Our target was an ESX-1 secretion-associated protein from Segniliparus, possibly just one domain of it: MQPAEVRRIGSELQGDGNQVGRIETDVITAGNLLVSALSGTPAASSAQGFATGTAQLGESMNKYHDYLVAFGQSLISAAASYEKIDEHHGRAFASVENKIDQADAPFRGFQG

Our starting binder was a nanobody, numbered here sequentially along its chain: EVQLVESGGGLVQAGGSLRLSCVASGITIDRRILAWYRQPPGNERDWVATIGRGATAYADSVKGRFTVSRDNAKNTLYLQMNSLEPEDTATYYCWDQYRDIWGQGTLVTVSS

Structure prediction before any mutation:
């Protein structure tokens, strides 16, 4: 297994997950603009139905966003664990030390 | 049974501020797609703002002046309205877009 490649894939999945959230907002906004544009016309109830359908799609996109971000984080964590085990078996000491320093940098508080 | 109840409307001078509340029952609003709409006297209902999972969107006419937010502990959606103008006079409604359920509305009157 290539820990650096696993970390890269994990980071890409987190980025893809966040992009899904932005697309959700755009689709829902379009639905609401349509409801306003067609208000008071014979198409008003169809516009509301479309907007409701986009909100239901948005709930599915929220679940997909959660999955991508969580899976990406799991891959990043796995890569870090593998590098620590590899260092324990006599690999480069500096790589583990650098990662430990980064993990503690903003205090704890856990970030919050 | 799902219900949405708006409150916080009233008479306010131009340039003033109001915060509207929409209390939900029968659903948990966490991560739900919810919207504020308004209906000016004698006009059609217009979209104001939407809050999704972690993103918000606003109509151009209110952008920078209005802020939508939610308080999951109180199961309440808020609309903070600043720098109010007479054109903001309307009955304001919250909408559960996923379930196509509307509140009964709260009247906001902005006097010049």

The site was mostly helical. One stretch of the target carried Glu24, Ile28 and Asn32; another ran from Gln48 past Ala55 and Gly58 to Asn62 and Asp66. Each step was compared with the baseline, the best design so far. All structures and binding effects here were computed rather than measured, and could be mistaken.

## Step 1: Arg31 and Ile33

We began in CDR1 with p.Arg31Pro and p.Ile33Leu. Arg31 had formed a salt bridge with target Asp66, while Ile33 lay against target Ile28, Ala55 and Gly58. Their effect on the target: a probable wash, so the baseline stayed. Proline touched target Asn62, leucine kept only Ile28, and binder Asp100 lost its hydrogen bond to target Gln48. Why these losses cost so little was unclear.

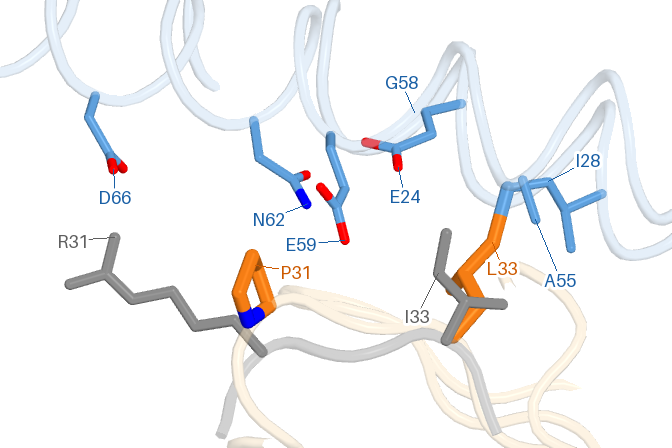
Substitutions p.Arg31Pro and p.Ile33Leu near target Ile28, Asn62 and Asp66, with old side chains gray, new ones orange and target residues blue. These views use one predicted model apiece and draw its polar contacts as dashes; the text goes by what most predictions agree on, which may be fewer bonds.

## Step 2: Gln97

In CDR3 came p.Gln97Val. The glutamine had hydrogen-bonded to target Asn32 and the Ala51 backbone, packed against Ala51 and Ala55, and bonded through its own backbone to Thr52. The thing to know is that valine was predicted to weaken the interaction. No reliable pose emerged, perhaps because valine lacks glutamine's reach and polar tip.

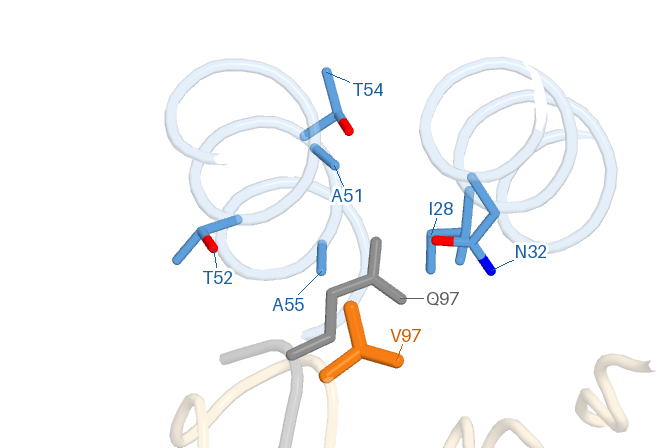
Substitution p.Gln97Val with target Asn32, Ala51 and Thr52.

## Step 3: Gln97

With p.Gln97Arg, we replaced the same link between target Asn32 and Ala51. The predicted affinity flag pointed down. Again the complex could not be placed confidently. Arginine is long and polar, so the position seemed to need something more specific: a neutral amide of glutamine's size.

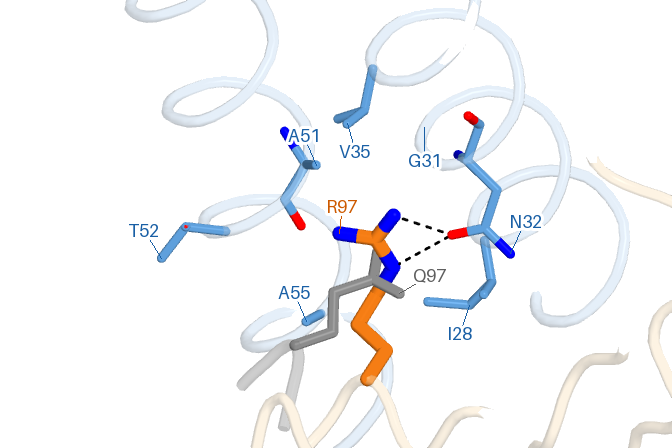
Substitution p.Gln97Arg with target Asn32, Ala51 and Ala55.

## Step 4: Arg31

Next, p.Arg31Tyr removed the charge paired with target Asp66. Its effect on the target: probably neutral, and we kept the baseline. Tyrosine only grazed target Glu59 and Asn62, and binder Arg53 lost its bond to target His65. Twice now, this salt bridge had looked dispensable.

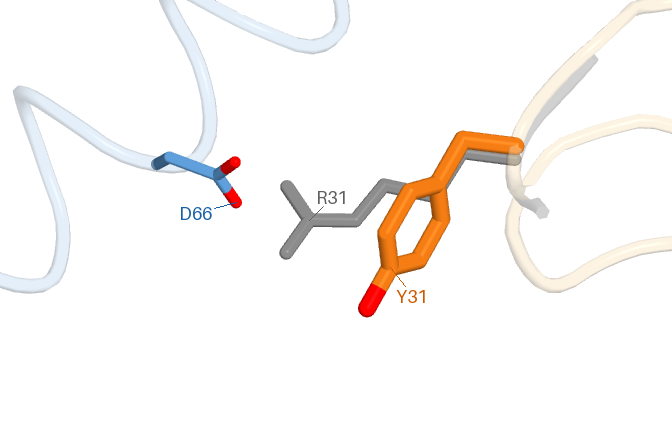
Substitution p.Arg31Tyr with target Asp66.

## Step 5: Ile33 and Ala57

This step paired p.Ile33Tyr with p.Ala57Glu. Ile33 had covered target Ile28, Ala55 and Gly58; Ala57, in CDR2, had touched target Thr29. The pair was predicted to strengthen the interaction, and became the baseline.

Tyrosine kept isoleucine's contacts while packing on and hydrogen-bonding to target Glu24. Glu57 met target Thr25, which binder Ala55 let go. A hydroxyl-tipped ring plausibly suited a nonpolar patch with an acidic edge, though either substitution could have contributed.

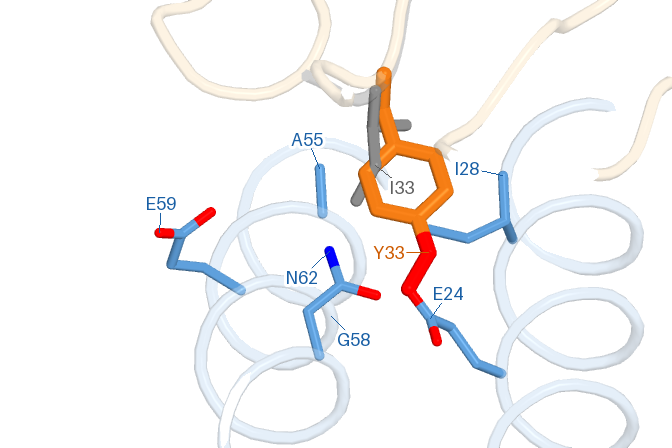
Substitution p.Ile33Tyr with target Glu24, Ile28, Ala55 and Gly58.

## Step 6: Tyr33

Then p.Tyr33Thr replaced the ring spanning target Glu24, Ile28, Ala55 and Gly58. Predicted affinity went down. Threonine reached only Ile28, suggesting that a hydroxyl was of little use without the length and surface of the ring.

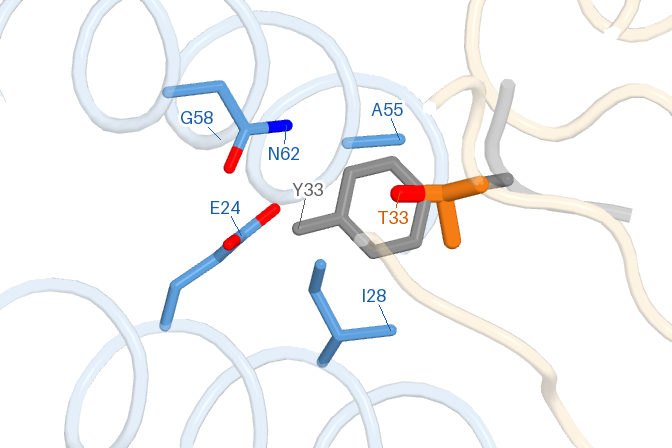
Substitution p.Tyr33Thr with target Glu24, Ile28 and Gly58.

## Step 7: Tyr33 and Ala35

We combined p.Tyr33Arg and p.Ala35Asn in CDR1. Tyr33 had linked target Glu24 to the nonpolar patch, while Ala35 had just brushed target Asn32. Their effect on the target: probable impairment. The pose was uncertain. Arginine may have covered the patch poorly, or asparagine crowded its neighbours; we could not separate the two.

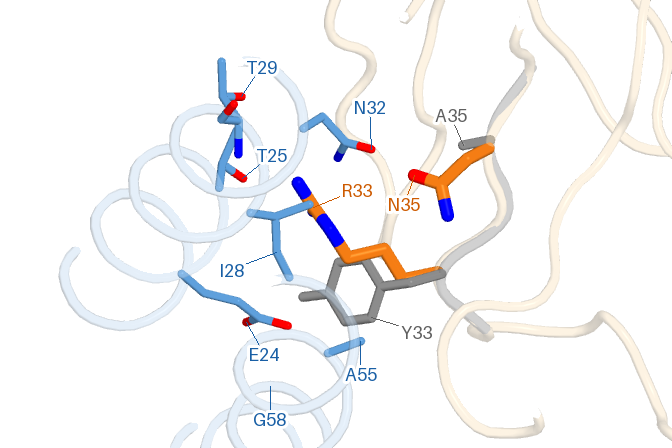
Substitutions p.Tyr33Arg and p.Ala35Asn, overlaid on the earlier design's pose, with target Glu24, Ile28 and Asn32.

## Step 8: Tyr33

With p.Tyr33Ser, the tyrosine contacting target Glu24 and Ile28 gave way to a small alcohol. This was expected to weaken the interaction. No dependable pose resulted. Like threonine, serine was presumably too short to span the patch.

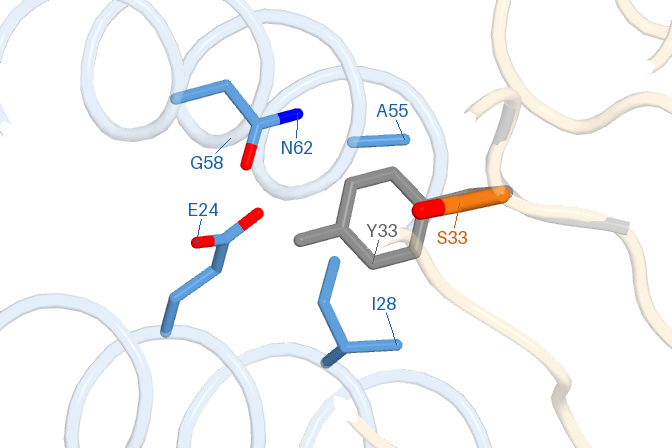
Substitution p.Tyr33Ser, overlaid on the earlier design's pose, with target Glu24, Ile28 and Ala55.

## Step 9: Thr50

In CDR2, p.Thr50Leu replaced a hydrogen-bond partner of target Asn32. The predicted affinity flag stayed flat, and the baseline stood. Leucine packed against target Ile28 and Thr29. Binder Glu57 gained Thr29 but approached the like-charged target Asp26, and binder Tyr33 lost packing on target Glu24 and Ala55. Gains and losses may have cancelled.

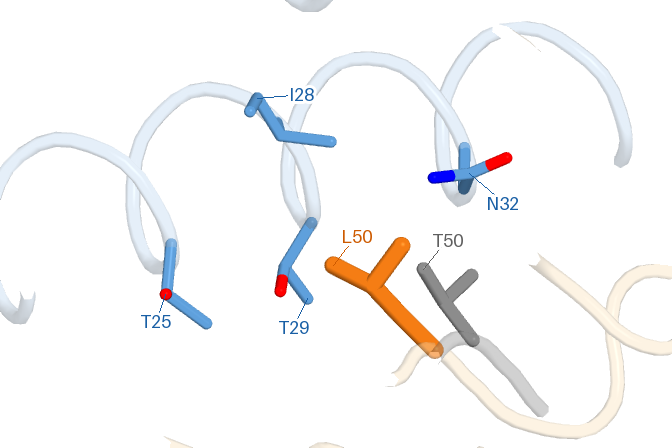
Substitution p.Thr50Leu with target Ile28, Thr29 and Asn32.

## Step 10: Arg53

Also in CDR2 came p.Arg53Tyr. Arginine had packed on and hydrogen-bonded to target Asn62 and His65, and formed a salt bridge with Asp66. The effect on the target: a probable wash, leaving the baseline unchanged. Tyrosine preserved the packing and hydrogen-bonded to Asp66, so a positive charge appeared optional here.

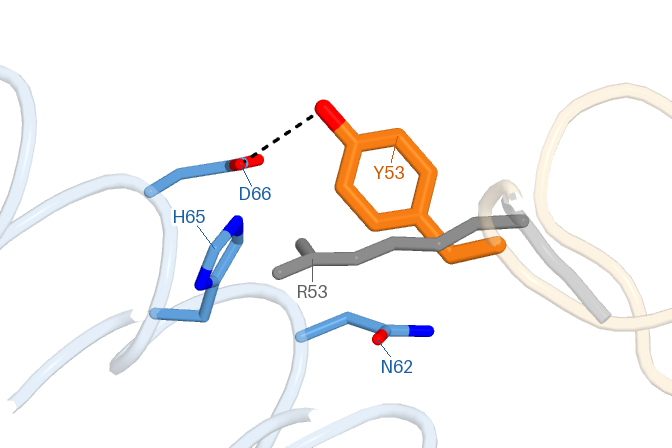
Substitution p.Arg53Tyr with target Asn62, His65 and Asp66.

## Step 11: Tyr33 and Arg53

Together, p.Tyr33Asn and p.Arg53Glu altered the ring over target Ile28 and the charge facing target Asp66. The thing to know is that they were predicted to weaken the interaction severely. No convincing pose was found. Losing the ring and putting an acid near Asp66 were both plausible causes.

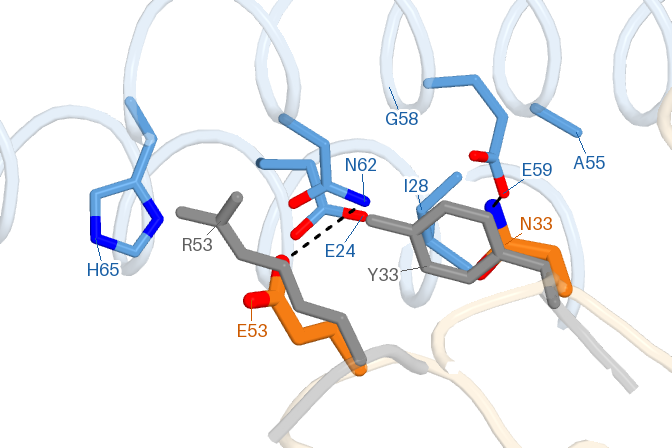
Substitutions p.Tyr33Asn and p.Arg53Glu with target Glu24, Ile28, Asn62 and His65.

## Step 12: Tyr98

Back in CDR3 was p.Tyr98Leu. Tyrosine had rested on target Ala55, Gln56 and Glu59, its backbone hydrogen-bonded to Gln56. Computed affinity fell. Leucine kept the packing partners but lost the backbone bond. Binder Trp95 also left target Gln48, although binder Glu57 gained target Thr29. A small shift of the loop may have been responsible.

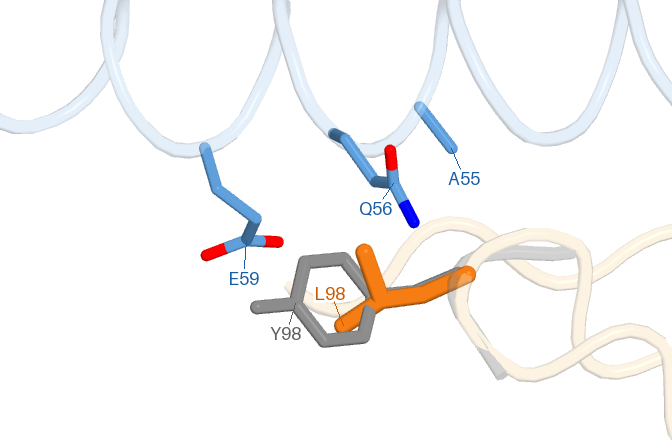
Substitution p.Tyr98Leu with target Ala55, Gln56 and Glu59.

## Step 13: Trp95

Nearby, p.Trp95Gln replaced the CDR3 ring lying against target Gln48 and Ala51. Its effect on the target: probable impairment, and a large one. The binder had no trustworthy placement. Tryptophan's broad, rigid face may have supported both the interface and the loop in a way flexible glutamine could not.

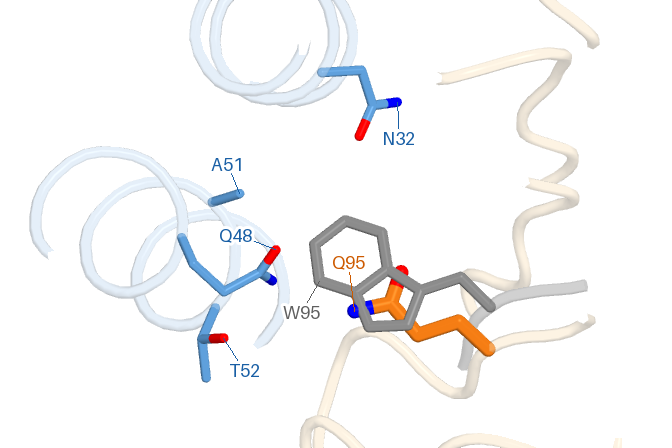
Substitution p.Trp95Gln with target Gln48 and Ala51.

## Step 14: Gly54

With p.Gly54His, we changed a CDR2 residue that had no consistent contact with the target. It was predicted to strengthen the interaction, and joined the baseline.

Histidine packed against target Gly21 and His65 and hydrogen-bonded to Glu24 and Asn62. Binder Tyr33 also gained a bond to Asn62, while binder Arg53 lost its bond to that residue's backbone. A ring able to donate and accept hydrogen bonds apparently suited this unused polar space.

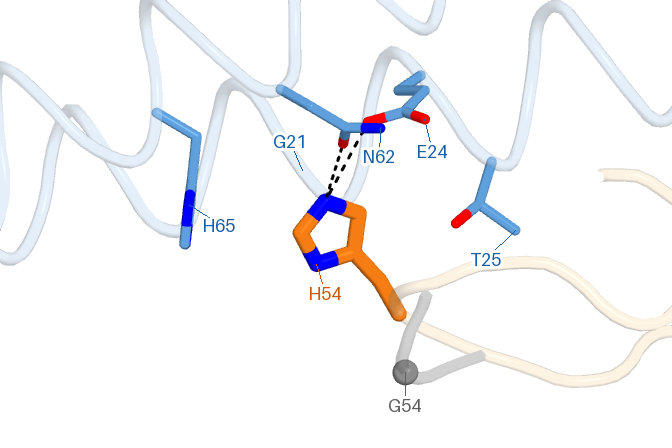
Substitution p.Gly54His with target Gly21, Glu24, Asn62 and His65.

## Step 15: Tyr98 and Asp100

Next came p.Tyr98Phe and p.Asp100His in CDR3. Tyr98 lay on target Ala55, Gln56 and Glu59; Asp100 by now only skimmed target Gln48 and Thr52. Predicted affinity stayed level, so neither was kept.

Phenylalanine preserved tyrosine's contacts, backbone bond included. Histidine bonded to Gln48 and packed there and on Thr52. Binder Trp102 also engaged Gln48, and binder Trp95 reached target Val35. These extra contacts brought no evident benefit.

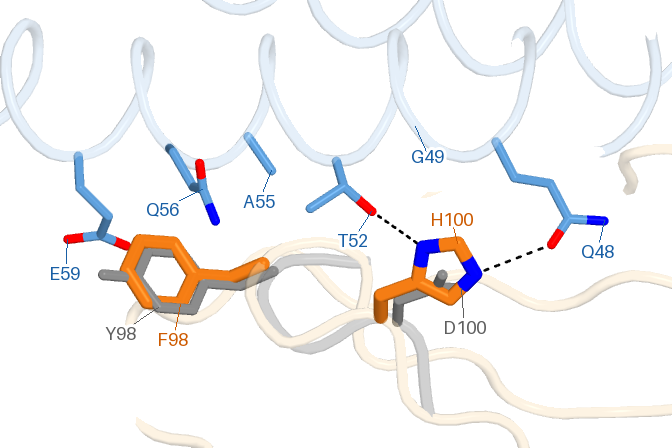
Substitutions p.Tyr98Phe and p.Asp100His with target Gln48, Thr52, Gln56 and Glu59.

## Step 16: Tyr98

Then p.Tyr98Asn put a small amide where the ring had met target Ala55, Gln56 and Glu59. Its effect on the target: probably none, and the baseline held. Asparagine kept the backbone bond to Gln56 and added bonds to target Glu59 and the Ala55 backbone, while binder Tyr33 lost its bond to target Asn62. Polar contacts seemed able to stand in for the ring.

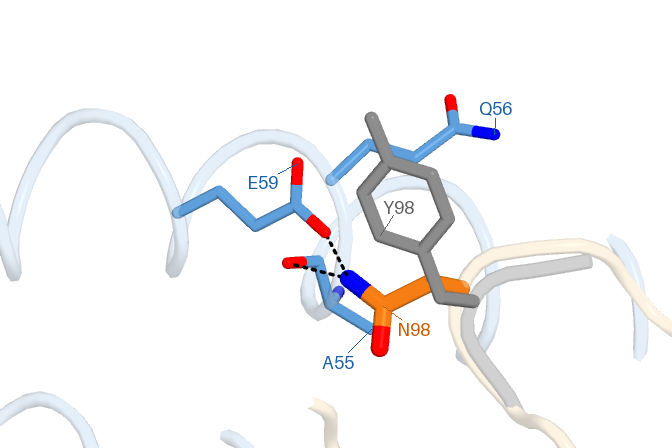
Substitution p.Tyr98Asn with target Ala55, Gln56 and Glu59.

## Step 17: Ala55 and Tyr98

Here p.Ala55Phe accompanied p.Tyr98Leu. The binder's Ala55, in CDR2, had scarcely reached target Thr25; Tyr98 still rested on target Ala55, Gln56 and Glu59. The pair was predicted to strengthen the interaction, and both entered the baseline.

Phenylalanine spread across target Glu24, Thr25 and Ile28, and binder Trp95 gained target Val35. Leucine again kept the packing without the backbone bond. Since leucine alone had fared worse, the new ring was the likelier source of the gain, but that earlier baseline lacked His54, and phenylalanine was never tried alone.

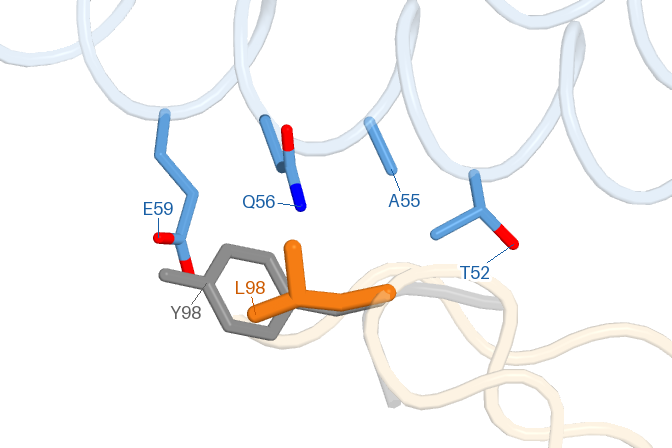
Substitution p.Tyr98Leu with target Ala55, Gln56 and Glu59.

## Step 18: Arg53

With p.Arg53Ser, we shortened a side chain that now packed on target Asn62 and paired with Asp66. The predicted affinity flag pointed up, giving a new baseline.

Serine hydrogen-bonded to Asn62, as did binder Arg31. Binder Tyr33 gained a bond to the target Glu59 backbone and binder His54 packed on target Gly21, though binder Tyr37 lost a bond to target Asn32. The smaller residue may have let its neighbours settle, with Arg31 still there to pair with Asp66.

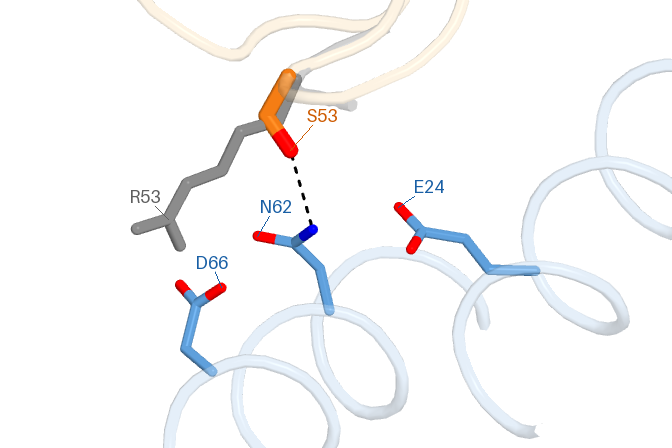
Substitution p.Arg53Ser with target Glu24, Asn62 and Asp66.

## What the predictions favored

The best design carried p.Ile33Tyr, p.Arg53Ser, p.Gly54His, p.Ala55Phe, p.Ala57Glu and p.Tyr98Leu. Its predicted binding was far better than the start's, with moderate confidence in the interface.

Its sequence was: EVQLVESGGGLVQAGGSLRLSCVASGITIDRRYLAWYRQPPGNERDWVATIGSHFTEYADSVKGRFTVSRDNAKNTLYLQMNSLEPEDTATYYCWDQLRDIWGQGTLVTVSS

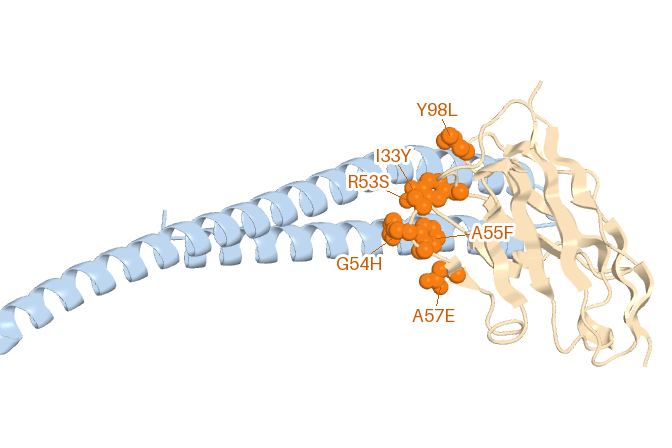
The final complex, with the target pale blue, the binder pale orange and side chains differing from the start as orange spheres.

The predictions favored rings around target Glu24 and Ile28: tyrosine at binder position 33, histidine at 54 and, less certainly, phenylalanine at 55. They also favored keeping binder Trp95 against target Ala51 and a neutral glutamine at 97. Framework residues Tyr37, Glu44 and Trp47 supplied further contacts along target Thr29 to Gly40, but were never varied.

Binder positions 31, 50 and 98 were more forgiving, although leucine alone at 98 was unfavorable. At 53, a small hydrogen-bonding residue beat arginine once the neighbouring rings were present. What the predictions advised against was a short side chain at 33, valine or arginine at 97, trading away the ring at 95 and, tentatively, an acid facing target Asp66.